The starting design is an 82-residue helical minibinder whose first two helices lie across strands and adjoining loops of the chloroplast ATP synthase epsilon chain.

Target: MSIHISIIAPDRTVWDANAEEVILPSSTGQLGILKGHAPLLTALDIGVMRVRVDRDWTPIVLLGGFAEIENDELTILVNGAEEASQIDRDQAQRDLEEMTVKFNEATTNKERIEATQNLRKARARLQAVSA

Starting binder: SEEELKLFRELIKEFKEYVKLFSEKPNKALYEEEIRKDSNEFIKLFQEFINGEKDAEETIEEMKEVIRRIRKIVEELEKLEQ

A model of the two together, with the target as the first chain:
């Protein structure tokens, strides 16, 4: 009972495997996908995707993009992706602290937009390595 | 519309296939920056459509052009293998 997942980053396939459940950081909230899900095309936020095989959940940080599901084929196109296993918890914590400072210091519209995105990324990376 | 959604799905499938073919090429390093630029543009175009910033026809045409550029990259890499 599975869905086929493809996560495509700009220059590589990040993930290509079957899974039983996926939770996506959709722009409208968390979106759960199981076998038999209706066709859907949605935007994805910067956030943590979670993939279940049996009882095991794998967190994957997504840096925005979009998802399409049809006929139990889930295609995820992202600006970037990072598995939790590749994230150093201490570095993720330091990055969050640094991005929080930069967010508080931002003054121009460009700086605010960049700081917001970087803060979201830093929070997602820490969330992915925190149980 | 349903017709436009089918076109988007076809473009997404084609994009996925070309990125996979690219990733398998032994000389891909020569074009990694270019493929990243094109792929990010493809994703951005669709995000703009979902956000209501572009209409479907305009988005489809621009996404087709991005795919043409990615196809040429893969073809160039295939020539190097000969």
């Amino acid at each position: 009972m599975s869905i086929h997942i493809s996560i495509i980053a700009p220059d590589r396939t990040v993930w290509d495997a079957n899974a039983e459940e996926v939770i996506l950081p959709s722009s409208t909230g968390q979106l759960g996908i199981l076998k038999g899900h209706a066709p859907l095309l949605t935007a994805l936020d910067i956030g943590v995707m979670r993939v279940r095989v049996d009882r095991d959940w794998t967190p994957i940080v997504l840096l925005g993009g979009f998802a399409e599901i049809e006929n139990d084929e889930l295609t995820i196109l992202v600006n970037g992706a990072e598995e939790a296993s590749q994230i150093d918890r201490d570095q993720a914590q330091r990055d969050l602290e640094e991005m929080t400072v930069k967010f508080n210091e931002a003054t121009t519209n460009k700086e605010r937009i960049e700081a917001t995105q970087n803060l979201r990324k830093a929070r997602a990376r820490l969330q992915a390595v925190s149980a | 519309s349903e017709e436009e959604l089918k076109l988007f799905r076809e473009l997404i499938k084609e994009f996925k296939e070309y990125v996979k073919l690219f990733s398998e090429k032994p000389n891909k390093a020569l074009y990694e920056e270019e493929i990243r630029k094109d792929s990010n543009e493809f994703i951005k175009l669709f995000q703009e459509f979902i956000n209501g910033e572009k209409d479907a026809e305009e988005t489809i045409e621009e996404m087709k052009e991005v795919i043409r550029r990615i196809r040429k990259i893969v073809e160039e890499l295939e020539k190097l293998e000969q």

All structures here are computed, and the effect of each replacement is inferred from the modelled interface, not measured. Each mutant is built on the current lead, initially this design.

## N40G and I43W

In helix 2, binder Asn40 grazes target Pro10 and Asn79, while Ile43 rests on target Leu77, Val78 and Asn79. Do N40G and I43W help or hurt predicted binding?

They hurt. Gly40 has no steady contact, and Trp43 hydrogen-bonds to target Asn79 but leaves Leu77. The binder shifts, perhaps to accommodate the ring, and its Arg9 loses its salt bridge to target Glu68.

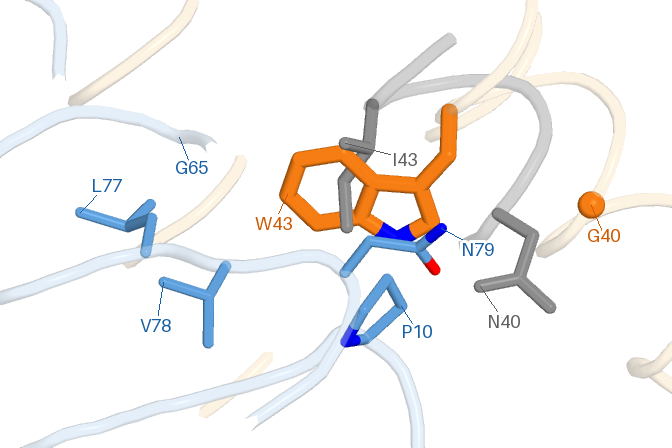
I43W and N40G near target Pro10, Leu77 and Asn79, old binder overlaid on the new pose, with old side chains gray, new ones orange and target residues blue. Only one of the repeated predictions is pictured each time, with dashes for its possible hydrogen bonds; some don't hold up in repeat predictions, and the text doesn't count them.

## E32Y, I43T and F46V

Binder Glu32 sits near the like-charged target Asp11, Ile43 meets target Leu77, and Phe46 covers target Leu41 and Phe66. With E32Y, I43T and F46V, does predicted binding drop?

Yes, it drops, and no reliable pose emerges. Shrinking two hydrophobic side chains may leave the interface underfilled.

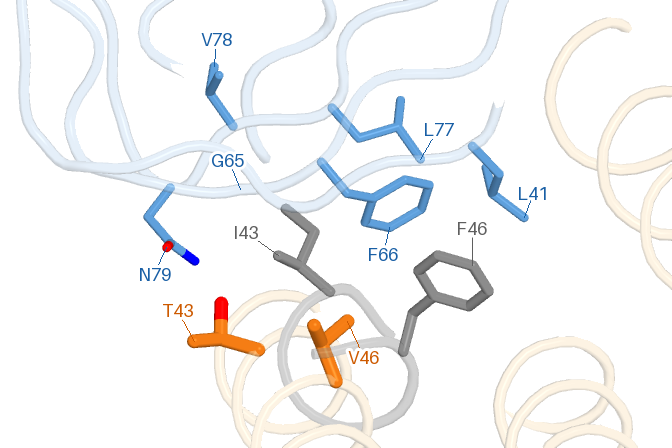
I43T and F46V, overlaid on the earlier pose, near target Leu41, Phe66 and Leu77.

## R9K and I35V

Binder Arg9, in helix 1, forms salt bridges with target Glu68 and Glu70; binder Ile35 touches target Asp11. What happens to predicted affinity with R9K and I35V?

It falls sharply, leaving the placement uncertain. Lysine keeps the charge but may not match arginine's reach, though the smaller valine could also be responsible.

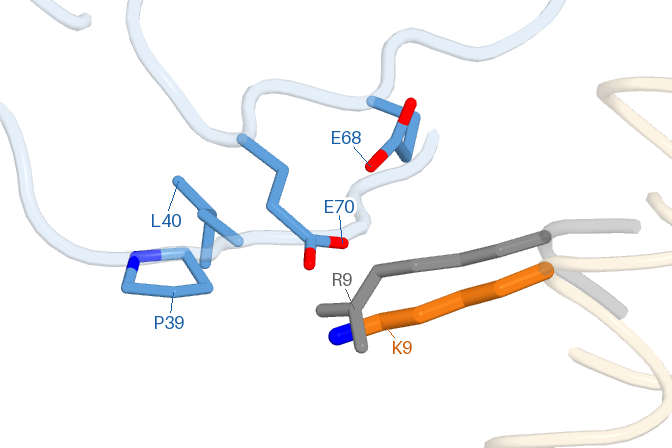
R9K near target Glu68 and Glu70.

## R9P, E32A and F46W

Binder Arg9 pairs with the target's glutamates, Glu32 neighbors target Asp11, and Phe46 lies on target Leu41 and Phe66. Do R9P, E32A and F46W make the modelled binder less effective?

Yes, far less, with no dependable docking. Proline removes the charge and tends to disrupt helices, a plausible contributor.

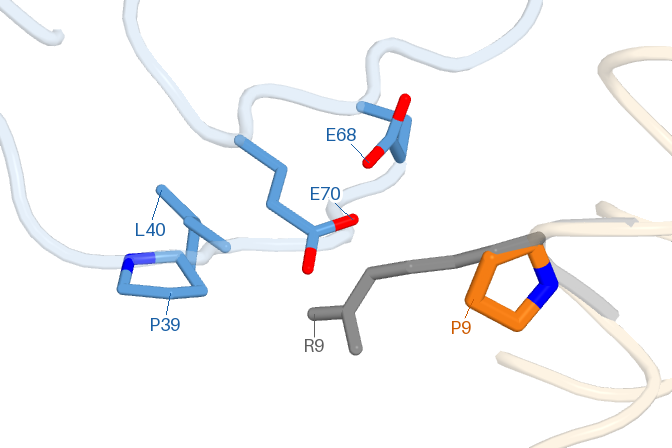
R9P, overlaid on the earlier pose, near target Glu68 and Glu70.

## I12F

Binder Ile12, in helix 1, leans on target Phe66. Does predicted binding survive I12F intact?

No, it weakens. Phe12 additionally reaches target Leu41 and Leu77, but binder Lys16 loses its hydrogen bond to target Ser6, and other contacts slip. The ring may disturb the fit around it.

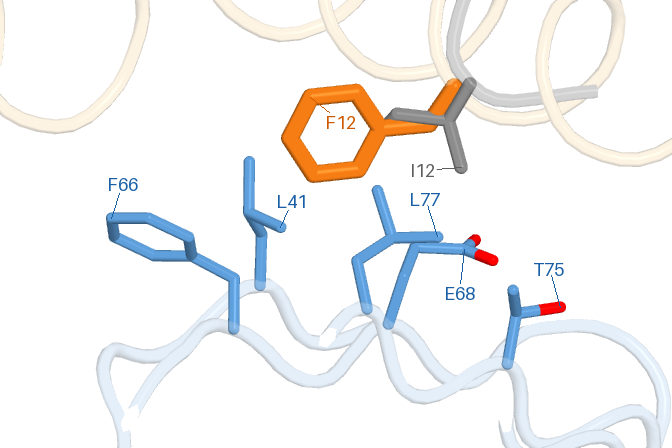
I12F among target Leu41, Phe66 and Leu77.

## K20N and F46W

Binder Lys20 only brushes target Thr13, whereas Phe46 sits against target Leu41 and Phe66. Say whether K20N with F46W helps or hurts predicted binding.

It hurts badly, and the pose becomes unreliable. Tryptophan's bulk is the likelier cause, since Lys20 contributes little contact.

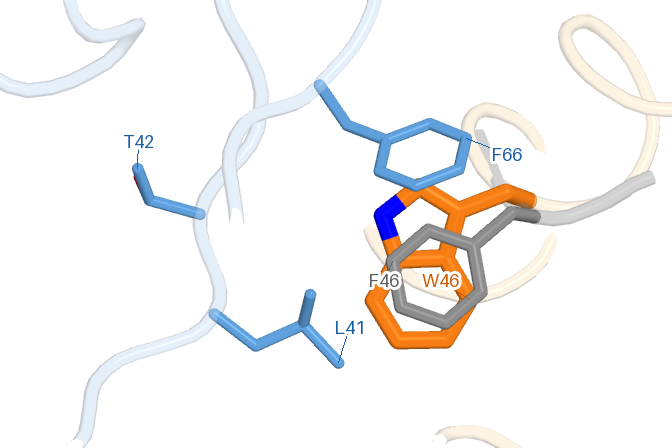
F46W beside target Leu41 and Phe66.

## I43N and F46Y

Binder Ile43 and Phe46 cover a hydrophobic patch including target Leu41, Phe66 and Leu77. Judge the I43N, F46Y mutant: does predicted binding drop?

Yes, steeply, with no convincing arrangement. Both replacements add polar groups, which are probably costly to bury here.

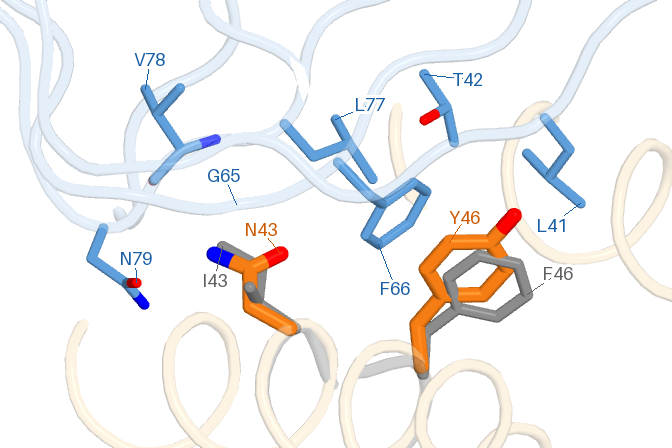
I43N and F46Y, overlaid on the earlier pose, near target Leu41, Phe66 and Leu77.

## K16E

Binder Lys16, in helix 1, hydrogen-bonds to target Ser6 and lies along target Ile8. What does K16E do to predicted affinity?

Affinity plunges, and the docking is uncertain. Glutamate is shorter and brings negative charge near target Glu68, which likely repels it.

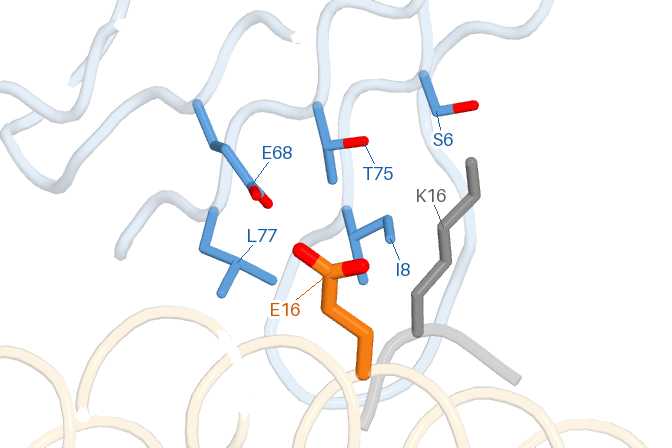
K16E near target Ser6, Ile8 and Glu68.

## F42Y and F46Y

Binder Phe42 contacts target Leu77, and Phe46 contacts target Leu41 and Phe66. Do F42Y and F46Y render the modelled binder less effective?

Yes, and no trustworthy pose remains. The added hydroxyls may lack partners on this greasy surface.

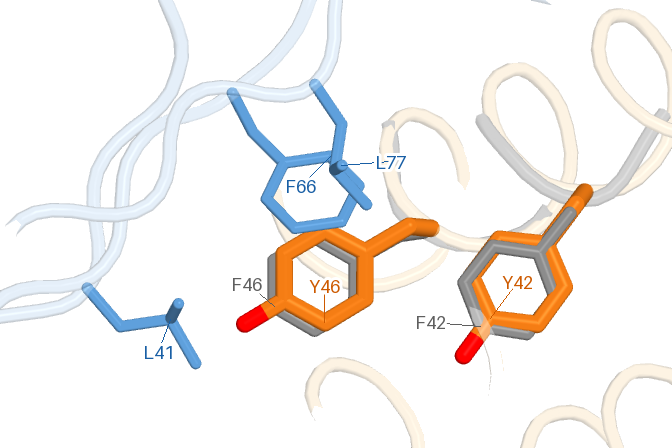
F46Y and F42Y, overlaid on the earlier pose, near target Leu41, Phe66 and Leu77.

## N40T and I50W

Binder Asn40 skims target Pro10 and Asn79, and Ile50, late in helix 2, touches target Ala43. Does predicted binding survive N40T and I50W?

Yes, and it improves, making this the current lead. Thr40 settles on target Pro10, while Trp50 spans target Leu41, Thr42 and Ala43. Wider coverage may outweigh binder Lys16 losing its hydrogen bond.

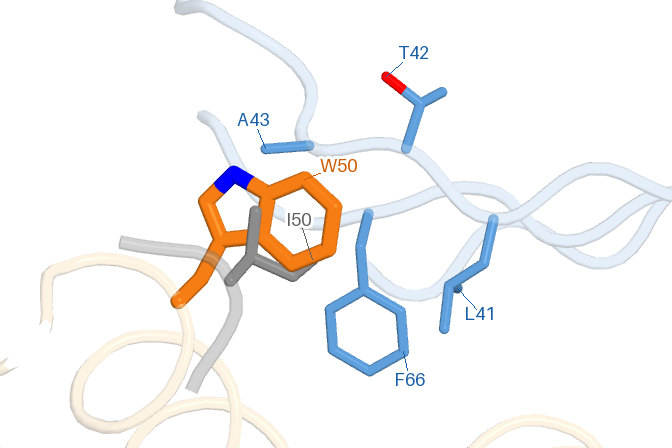
I50W beside target Leu41, Thr42 and Ala43.

## R9N, I12W and W50L

Binder Arg9 now touches target Leu41 and Glu68, Ile12 meets target Leu41, Phe66 and Thr75, and Trp50 spans target Leu41 to Ala43. Do R9N, I12W and W50L help or hurt predicted binding?

They hurt greatly, leaving the placement unresolved. Lost charge at 9 or crowding at 12 could explain it, but neither is isolated.

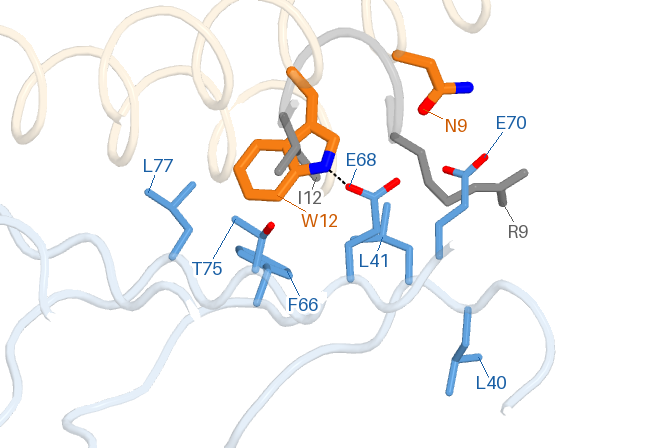
I12W and R9N near target Leu41, Phe66 and Glu68.

## E32K and F46M

In the current lead, binder Glu32 forms a salt bridge with target Arg12, and Phe46 still covers target Leu41 and Phe66. With E32K and F46M, does predicted binding drop?

Yes, sharply, and the binder shifts. Lys32 touches target Asp11 instead, while Met46 trades target Leu41 for Leu77. The lost salt bridge and altered packing may both matter.

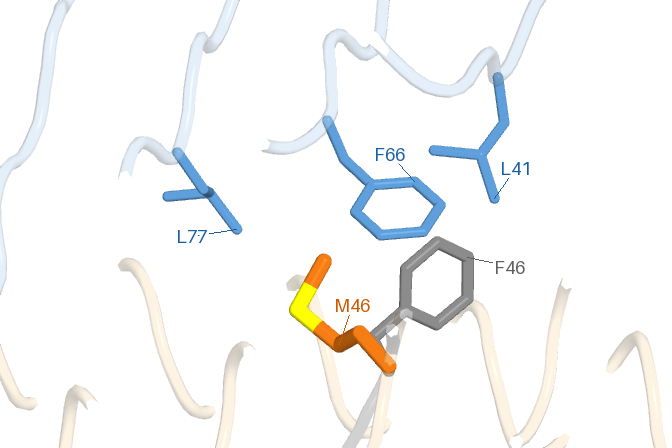
F46M among target Leu41, Phe66 and Leu77.

## R9E and F42V

Binder Arg9 lies against target Leu41 and Glu68, and Phe42 against target Leu77. What happens to predicted affinity with R9E and F42V?

It falls a long way, with no credible pose. Glu9 would face the target's own glutamates, and valine may leave a gap.

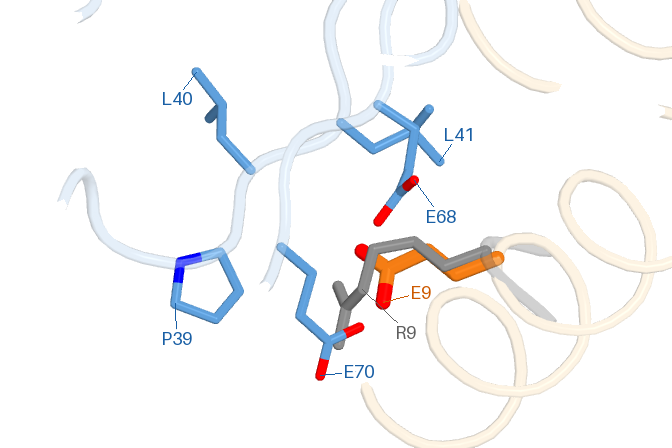
R9E, overlaid on the earlier pose, near target Glu68 and Glu70.

## I35M, F46M and W50L

Binder Ile35 grazes target Arg12, Phe46 covers target Leu41 and Phe66, and Trp50 spans target Leu41 to Ala43. Do I35M, F46M and W50L make the modelled binder less effective?

No, far more effective, and this becomes the current lead. Met35 reaches target Asp11, Met46 and Leu50 keep their predecessors' partners, and binder Lys16 regains its hydrogen bond to target Ser6. F46M and W50L each appeared in losing mutants, so their value may depend on context; slimmer side chains might seat better together.

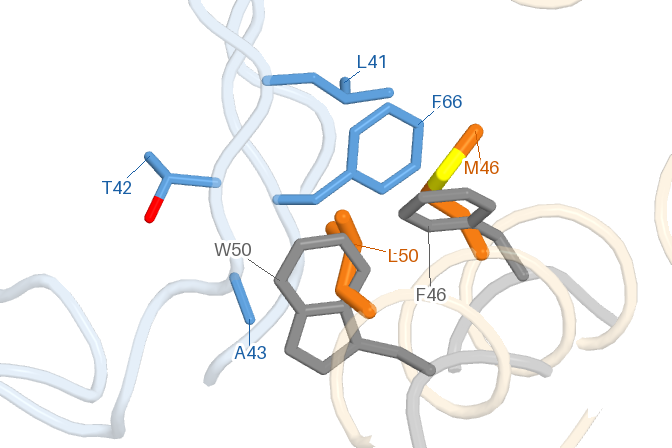
W50L and F46M near target Leu41, Thr42, Ala43 and Phe66.

## E32K

Binder Glu32 is again close to the like-charged target Asp11. Does predicted binding survive E32K intact?

Yes, essentially unchanged, and the current lead stays. Lys32 makes only glancing contact with target Asp11, suggesting that charge here matters little in this pose.

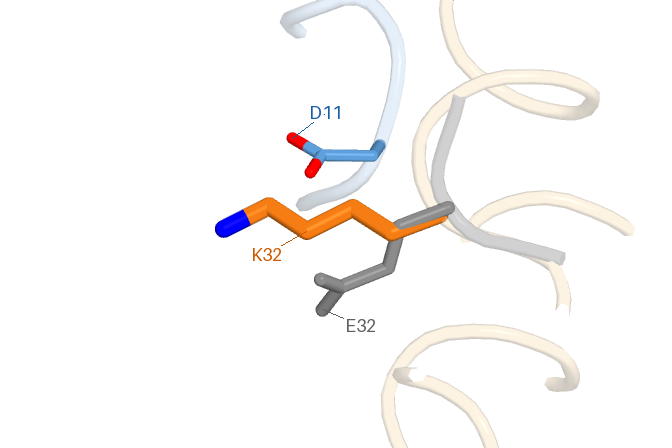
E32K near target Asp11.

## R36V

Binder Arg36, in helix 2, touches target Pro10 but no longer has its original salt bridge to target Asp11. Say whether R36V helps or hurts predicted binding.

It helps, and is carried forward. Val36 contacts target Pro10 and Asp11, and binder Ser23 now meets target Arg12. A compact side chain probably lets this loop nestle closer.

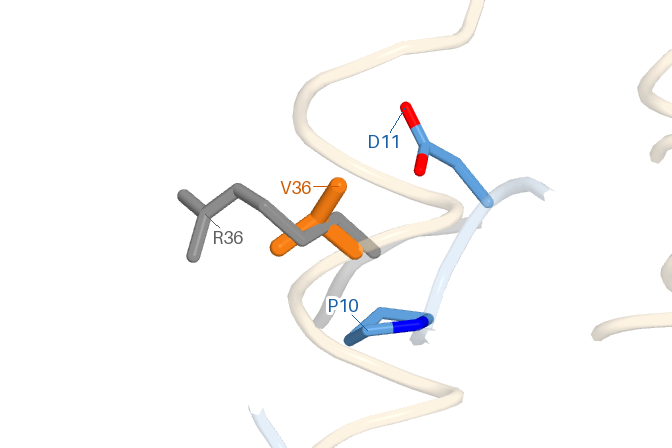
R36V beside target Pro10 and Asp11.

## R68K

Binder Arg68, in helix 3, has no lasting target contact. Judge R68K: does predicted binding drop?

No, it holds about steady, and the replacement is not kept. Lys68 likewise stays clear of the target.

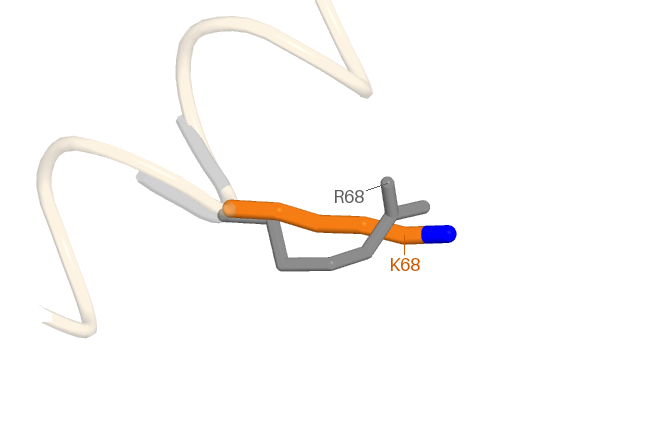
R68K, with no target residue close enough to draw.

## L21K, T40L and T59A

Binder Leu21 and Thr59 lie off the interface, and Thr40 now just brushes target Pro10 and Asn79. What happens to predicted affinity with L21K, T40L and T59A?

It stays about level, so the current lead stands. Lys21 and Ala59 remain out of contact, and Leu40 rests on target Pro10 and Asn79 without evident benefit.

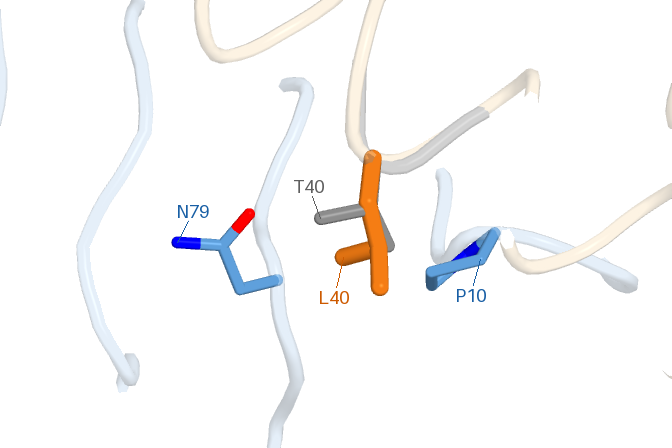
T40L near target Pro10 and Asn79.

## What the target wants

The best design carries I35M, R36V, N40T, F46M and I50L, and is predicted to bind far better than the start.

Final binder: SEEELKLFRELIKEFKEYVKLFSEKPNKALYEEEMVKDSTEFIKLMQEFLNGEKDAEETIEEMKEVIRRIRKIVEELEKLEQ

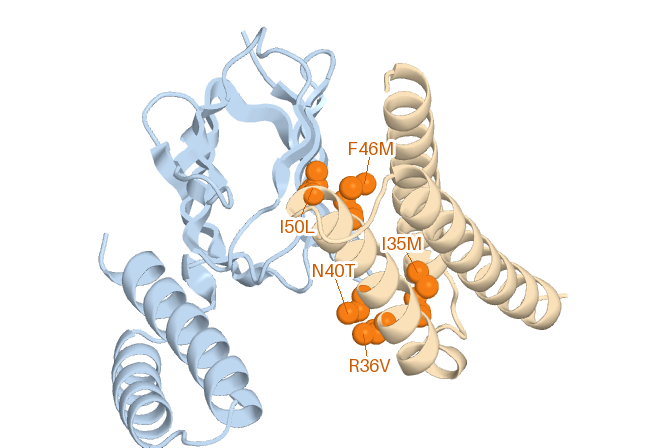
The final complex, target pale blue and binder pale orange, with side chains that differ from the start as orange spheres.

The predictions favor a hydrophobic center: binder Ile12, Phe15, Phe42, Ile43, Met46 and Leu50 over target Ile8, Leu41, Ala43, Phe66 and Leu77. Beside it, they favor binder Arg9 pairing with target Glu68 and Glu70, Lys16 bonding to target Ser6, and compact Val36 against target Pro10 and Asp11. Binder Ser39 and Gln47, never varied, hydrogen-bond to the target's backbone.

The predictions disfavor glutamate at binder position 16 and an aromatic ring at 12. Less certainly, because the replacements came in groups, they argue against replacing Arg9, placing tryptophan at 43 or 46, or adding polar groups at 42, 43 or 46. Binder positions 21, 32, 40, 59 and 68 appear more tolerant in the later designs.